Editing a minibinder against a PBS lyase from Nitrospirota

The binder covers a mostly helical patch on a PBS lyase from Nitrospirota, together with parts of the neighbouring strands and loops. It is a helical minibinder of 68 residues. Nothing here has been measured: structures and outcomes alike are computed predictions.

Target sequence: MSRYDGDSILRCPFCDSPIEEPKEIMGRFGNTFNGGGCICGAAYVYDRSGHNMGDAYVDVLSLACDGDLDKAWSMTPDEDYEILELTYNTRSHKFGREAVSRGRPSPGFVFVRLKINKDD

Starting binder sequence: SDKQILKLMFQYYLRQFKNNPDDEDILKKLAEILKSMDPKEADKVLKKFAKKLGIPEENVEKIKKAAQ

All edits are to the binder. Each design is made from the running best, initially the starting sequence, and is compared with it.

1. Does F49Y strengthen or weaken the complex with the target? Prediction: It does neither, and the edit is not kept. In the binder's third helix, Phe49 rests against the target's Trp73, and tyrosine does the same. Both supply an aromatic ring, and the added hydroxyl appears to contribute little.

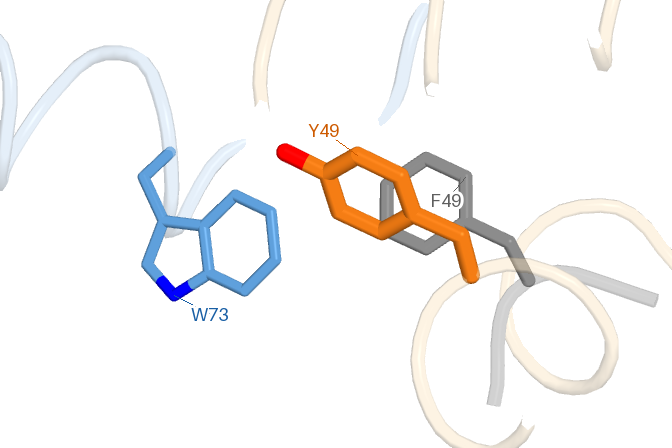
F49Y beside target Trp73, with the old side chain gray, the new one orange and the target's residues blue. Here and below, any dashes link polar atoms that lie close in one sampled model; the discussion ignores those that don't recur across predictions.

2. Does L8T make this a weaker binder? Prediction: Yes, a weaker binder, so Leu8 stays. This first-helix leucine nestles against the target's Val58, Ala72 and Trp73. The variant cannot be placed reliably, leaving its contacts unknown, but a shorter, more polar threonine probably fills this hydrophobic site poorly.

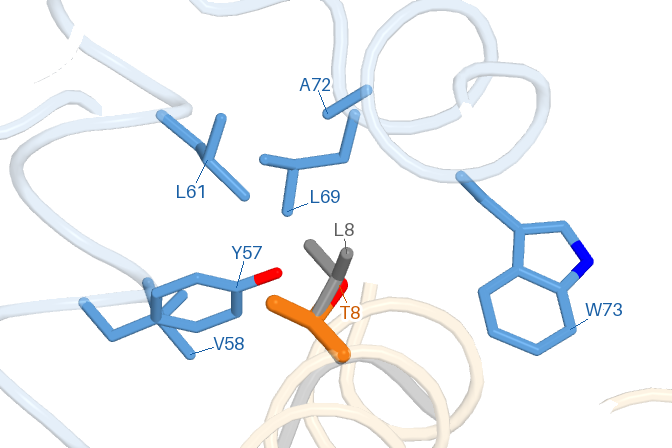
L8T laid onto the earlier design's pose, among target Tyr57, Val58, Leu61, Leu69, Ala72 and Trp73.

3. What is the impact of Q4L+S36E on binding strength? Prediction: Binding strength increases, and this becomes the running best. In the first helix, Leu4 gives up glutamine's hydrogen bond to target Asp70 but lies against that residue, Leu69 and Trp73, a largely nonpolar setting that plausibly suits leucine. Binder position 36, in the second helix, has no stable target contact before or after. Elsewhere, binder Lys29 gains a hydrogen bond to the backbone of target His51, while binder Lys52 leaves target Thr76. Q4L is the likelier contributor, though neither edit is tested alone.

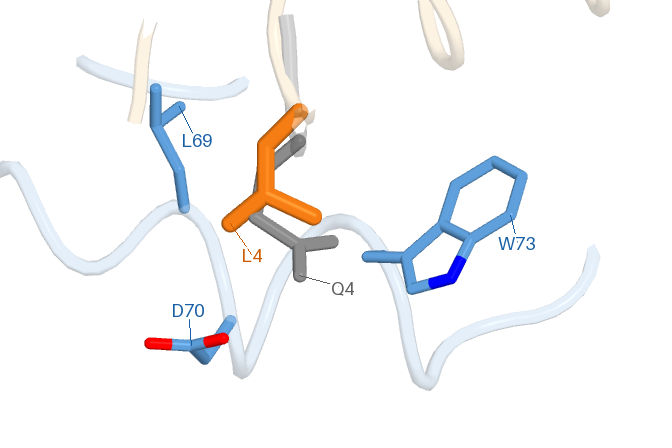
Q4L with target Leu69, Asp70 and Trp73.

4. In which direction does L4S+L8Q+M9S+R15H shift affinity? Prediction: Steeply downward, and the edits are discarded. In the running best, these first-helix positions cover the target's Leu69, Ala72, Trp73 and Gly54, among others, and binder Arg15 forms a salt bridge with target Asp78. No trustworthy arrangement emerges for the variant. Swapping three hydrophobic side chains for polar ones probably undermines the packing, although the loss cannot be pinned on any one edit.

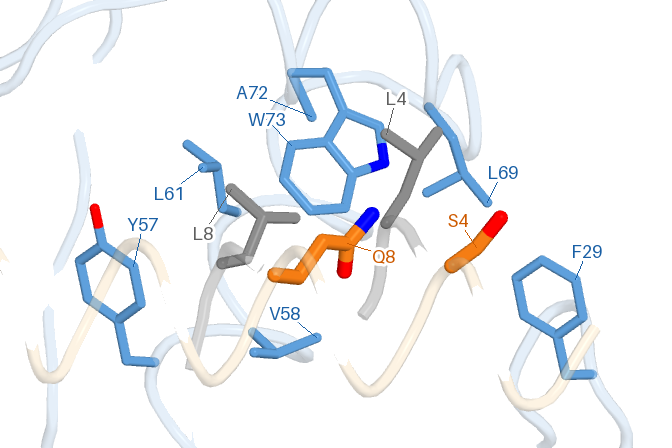
L8Q and L4S amid target residues including Phe29, Val58, Leu69 and Trp73.

5. Does K29R sacrifice binding strength? Prediction: No, strength is preserved, but without a gain Lys29 stays. From the binder's second helix, either side chain donates a hydrogen bond to the backbone of target His51, so arginine seems simply to repeat lysine's job.

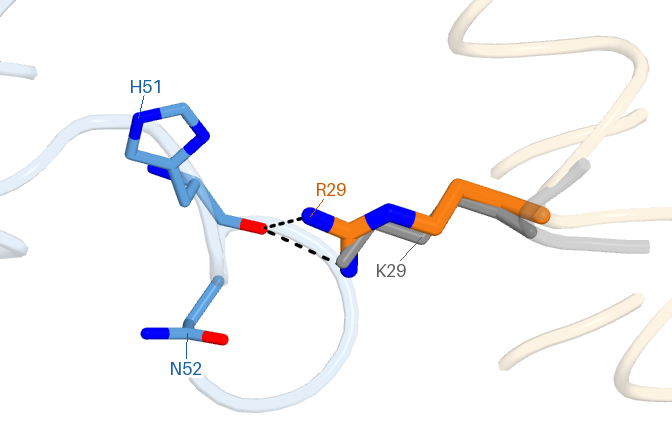
K29R near target His51 and Asn52.

6. Where does R15Y+K64R stand relative to the running best? Prediction: Level with it, and neither edit is kept. Binder Tyr15 replaces the salt bridge to target Asp78 with a hydrogen bond and lies against Pro77, Asp78 and Ile83. Binder position 64, in the fourth helix, has no lasting target contact. The binder also gains contacts with target Tyr81 and Thr76 while losing the bond to His51, so gains and losses may cancel.

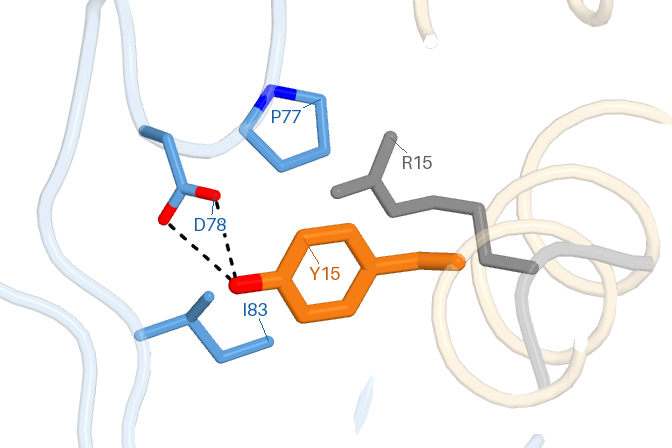
R15Y with target Pro77, Asp78 and Ile83.

7. Does S1E+Y12W strengthen or weaken the complex? Prediction: It weakens it, and the running best stands. Tyr12, in the binder's first helix, sits against target Met53, Gly54, Tyr57 and Glu85. Tryptophan keeps these neighbours and adds Ile83 and Val110, while the binder's first residue only grazes the target in either form. The contacts do not explain the decline. The bulkier ring may fit less comfortably, or the added negative charge may be unwelcome on an acidic surface.

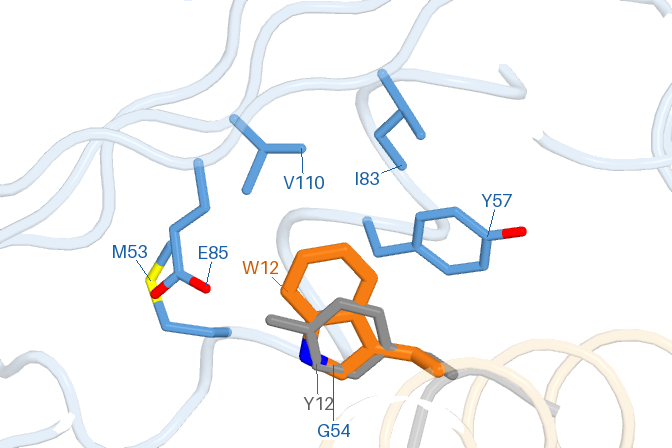
Y12W among target Met53, Gly54, Tyr57, Ile83, Glu85 and Val110.

8. Might D23E make this a weaker binder? Prediction: Not weaker, just equivalent, and the edit is left behind. Asp23, in a binder loop, only brushes target Gly103. Glutamate retains the charge and finds no regular partner, so little changes at the interface.

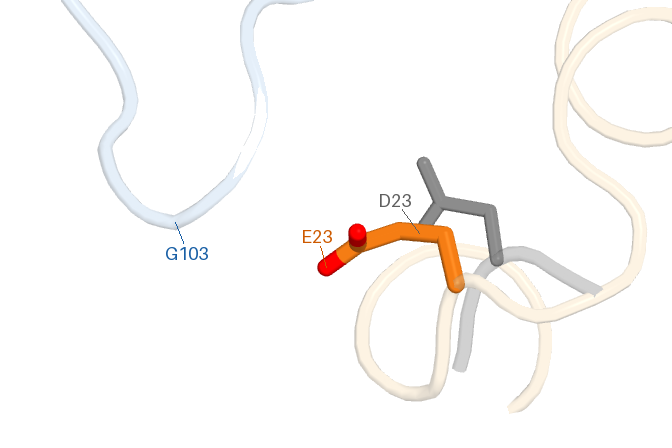
D23E near target Gly103.

9. How does I5R+M9R+Q16K+D22N affect binding strength? Prediction: Binding strength increases, and all four edits carry forward. Along the binder's first helix, Arg5 trades isoleucine's contacts with target Phe29 and Leu69 for salt bridges to Asp55 and Asp59, still touching Val58. Binder Arg9 keeps target Gly54 and adds Asp55. Binder Lys16 meets target Ser101 and forms a salt bridge with Glu85, which glutamine had only skimmed, though binder Tyr12 stops packing against that glutamate. Binder loop position 22 makes no consistent contact. Matching positive charges to the target's acids probably helps, but the individual contributions are unresolved.

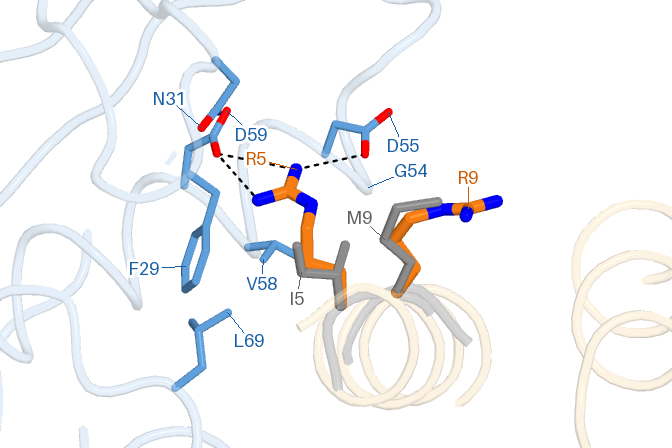
I5R and M9R with target residues including Gly54, Asp55, Val58 and Asp59.

10. Which way does L8Y move affinity for the target? Prediction: Sharply downward, so Leu8 remains. Binder Tyr8 retains target Val58, Ala72 and Trp73, reaches Leu61 and Leu69, and hydrogen-bonds to the backbone of Leu69 and Trp73. Contacts shift elsewhere too, with binder Leu4 losing target Asp70 and binder Arg15 exchanging target Pro77 for Ile83. The large ring may be unsettling the helix at a site better sized for leucine. Extra contacts need not mean a better fit.

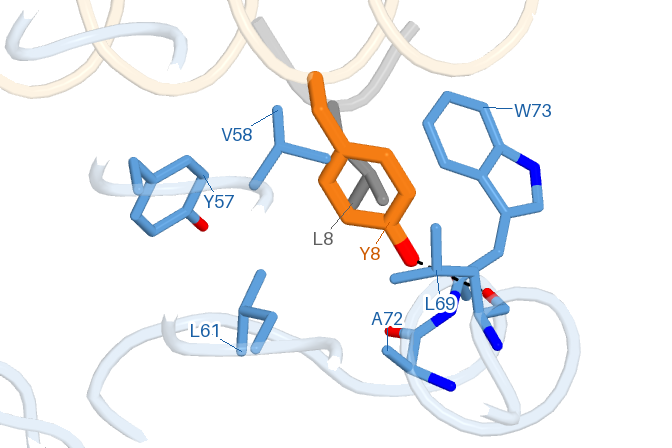
L8Y among target Tyr57, Val58, Leu61, Leu69, Ala72 and Trp73.

11. Does K48E cost any binding strength? Prediction: No, strength is preserved, and the running best is unchanged. Lys48, in the binder's third helix, has no settled target partner, and glutamate merely grazes target Trp73. The position seems too peripheral for a charge reversal to matter.

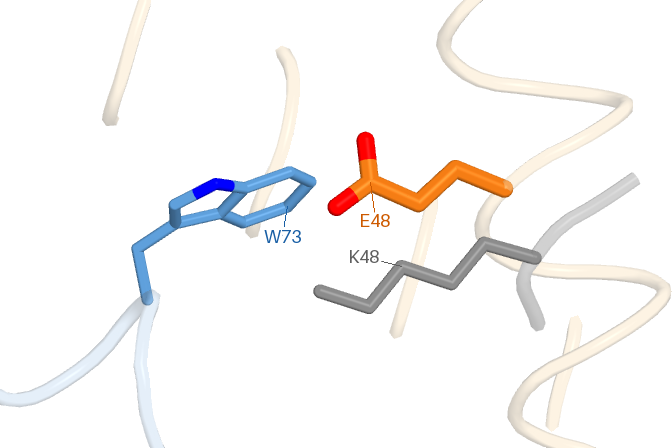
K48E near target Trp73.

12. Where does L8A+Y12R+R15Y+D23N stand against the running best? Prediction: Far behind it, and nothing is kept. Binder Ala8 still touches target Val58 and Trp73 but loses Ala72. Binder Arg12 forms a salt bridge with target Glu85, binder Tyr15 swaps the bridge to target Asp78 for a hydrogen bond, and loop position 23 stays marginal. Among other shifts, binder Gln11 loses its hydrogen bond to target Tyr57. An underfilled hydrophobic site is a plausible cause, though the other edits may share responsibility.

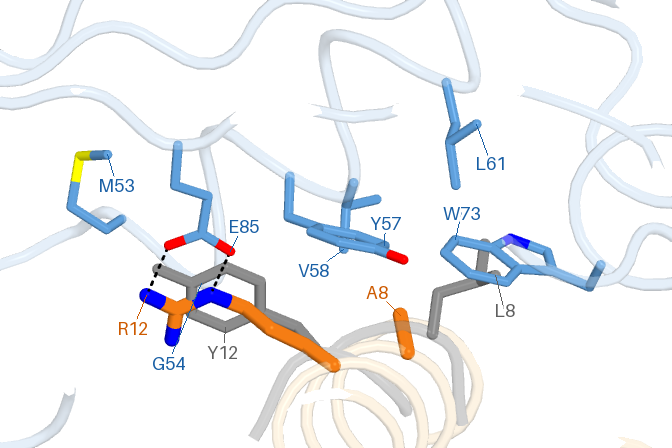
Y12R and L8A with target residues including Tyr57, Val58, Trp73 and Glu85.

13. Does N19K tighten or loosen the complex? Prediction: It does neither, so Asn19 stays. At this position late in the binder's first helix, neither residue holds a target contact. Added positive charge apparently offers little without a partner to pair with.

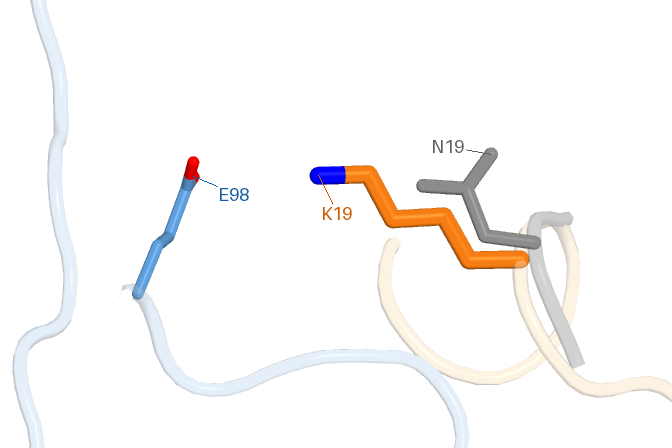
N19K shown with target Glu98.

14. Would K7W+I26V make this a weaker binder? Prediction: No weaker, just about the same, and the edits are set aside. In the binder's first helix, Trp7 leans on target Trp73 as lysine does. In its second helix, the shorter Val26 loses isoleucine's contact with target Ser101, while binder Tyr12 regains packing against target Glu85. In this combination, another aromatic ring beside Trp73 brings no evident benefit.

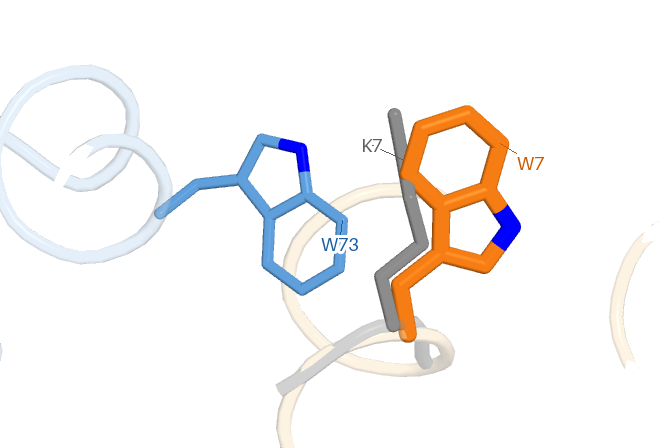
K7W beside target Trp73.

15. What does L8I+Y13R+I26S+K52P do to binding strength? Prediction: Binding strength decreases, and the running best stands. Binder Ile8 touches target Tyr57 in place of Ala72, and binder Arg13 only skims the area around target Gly54, where tyrosine had rested. Binder positions 26 and 52 lose target Ser101 and Thr76, respectively. Isoleucine's different branching, thinner contact at the edges and a proline disturbing the third helix could each contribute.

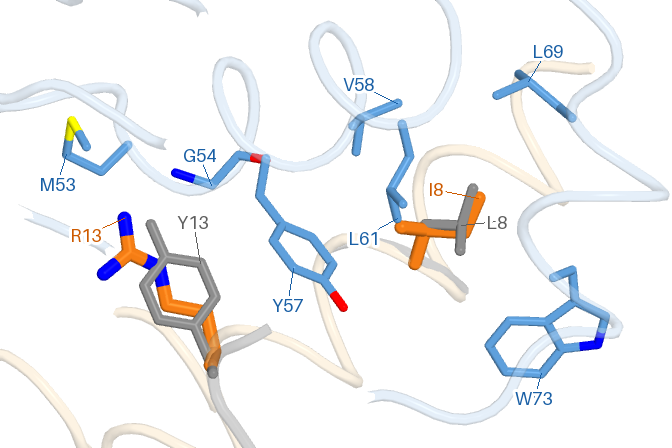
L8I and Y13R with target residues including Gly54, Tyr57, Val58 and Trp73.

16. In which direction does F49M shift affinity? Prediction: Upward; affinity likely rises, and this design becomes the running best. Binder Met49 lies against target Trp73 just as phenylalanine does, so the contacts alone do not explain the gain. A flexible side chain may settle against the tryptophan more easily than the rigid ring of phenylalanine or tyrosine.

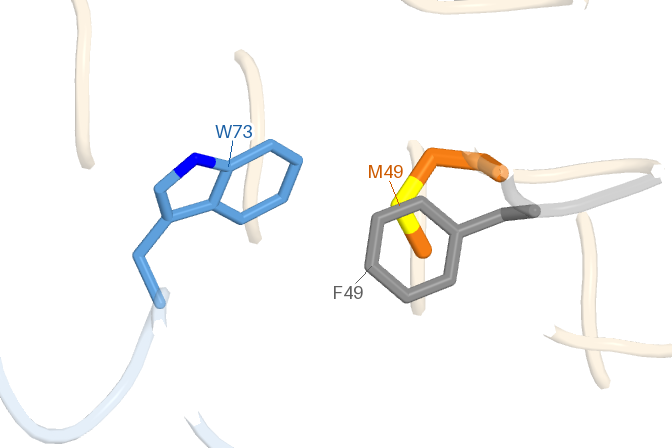
F49M beside target Trp73.

17. Does D23N+K65R give up binding strength? Prediction: No, strength is preserved, though neither edit is adopted. Binder Asn23 loses a faint contact with target Arg102, and position 65, in the binder's fourth helix, engages the target with neither side chain. Both are modest changes outside the main interface.

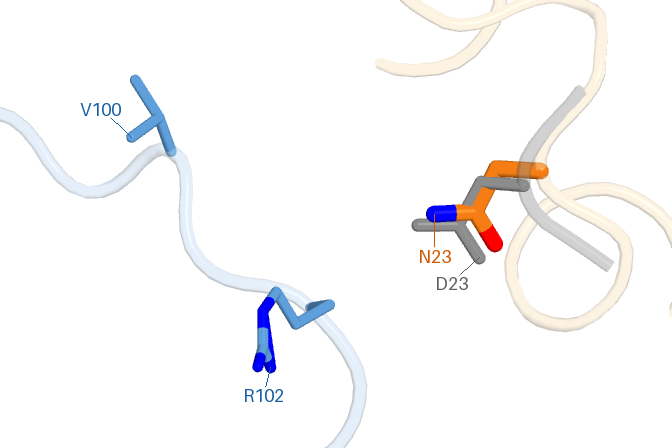
D23N near target Val100 and Arg102.

18. How does K7Q+L8I+R15Q+K16H compare with the running best? Prediction: It falls behind and is discarded. Binder Gln7 keeps target Trp73, while binder Ile8 again exchanges target Ala72 for Tyr57. The binder's Gln15 and His16 make hydrogen bonds to target Tyr57 and Glu85, respectively, in place of salt bridges to Asp78 and Glu85. Binder Arg5 also loses its bridge to target Asp55, while picking up Leu69. Reduced charge pairing and the altered shape at position 8 are both plausible causes.

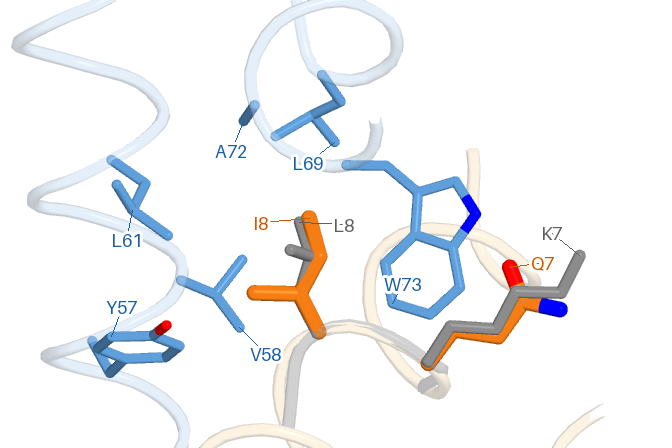
L8I and K7Q with target residues including Tyr57, Val58, Ala72 and Trp73.

19. Does D25Y+K48E strengthen or weaken the complex? Prediction: It does neither, and the edits are not kept. In the binder's second helix, Asp25 brushes target Arg102, whereas tyrosine rests on target Pro105. Binder Glu48 again only grazes target Trp73. A ring against proline is reasonable chemistry, but this outlying contact seems to add little.

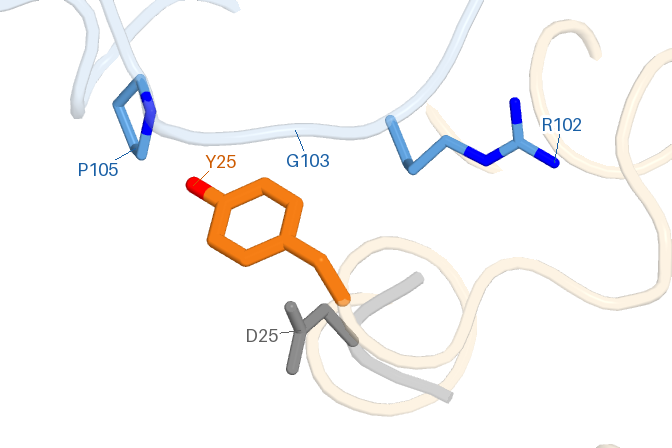
D25Y with target Arg102, Gly103 and Pro105.

The overall best is design 16, which carries Q4L+I5R+M9R+Q16K+D22N+S36E+F49M. It is predicted to bind far better than the starting design, and its interface is modelled with confidence.

Final binder sequence: SDKLRLKLRFQYYLRKFKNNPNDEDILKKLAEILKEMDPKEADKVLKKMAKKLGIPEENVEKIKKAAQ

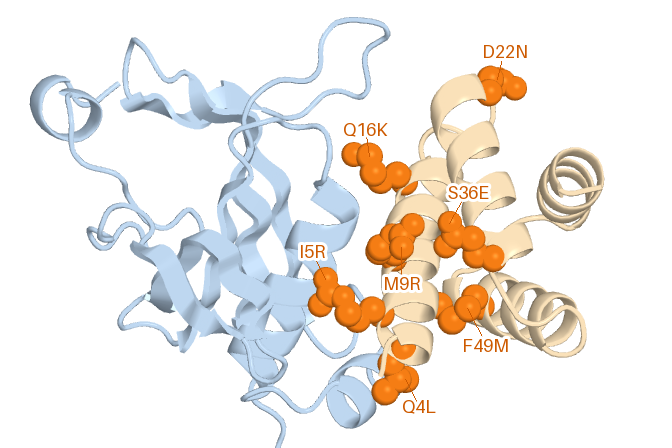
The whole final complex, with the target pale blue, the binder pale orange and side chains that differ from the start as orange spheres.

What does this target want from a binder? The predictions favor an interface carried by the first helix, with well-fitted nonpolar side chains around the target's Trp73. Binder Leu8 is the clearest preference: threonine and tyrosine each do worse alone, as does every combination that replaces it. Leucine at binder position 4 and methionine at 49 complete this packing. Nearby, binder Gln11 hydrogen-bonds to target Tyr57, and binder Tyr12 covers target Met53, Gly54 and Tyr57 while bonding to Glu85. Both designs that replace Tyr12 fare worse, though each includes other edits.

Around that core, the predictions favor positive side chains, supported as a group, facing the target's acids: binder Arg5 toward Asp55 and Asp59, Arg9 beside Asp55, Arg15 toward Asp78 and Lys16 toward Glu85. Tyrosine also appears tolerable at position 15. They disfavor resizing position 8 or making the hydrophobic face polar, and they suggest caution about removing several salt bridges together. The peripheral edits tried at binder positions 19, 23, 25, 29, 48, 64 and 65 bring no predicted gain.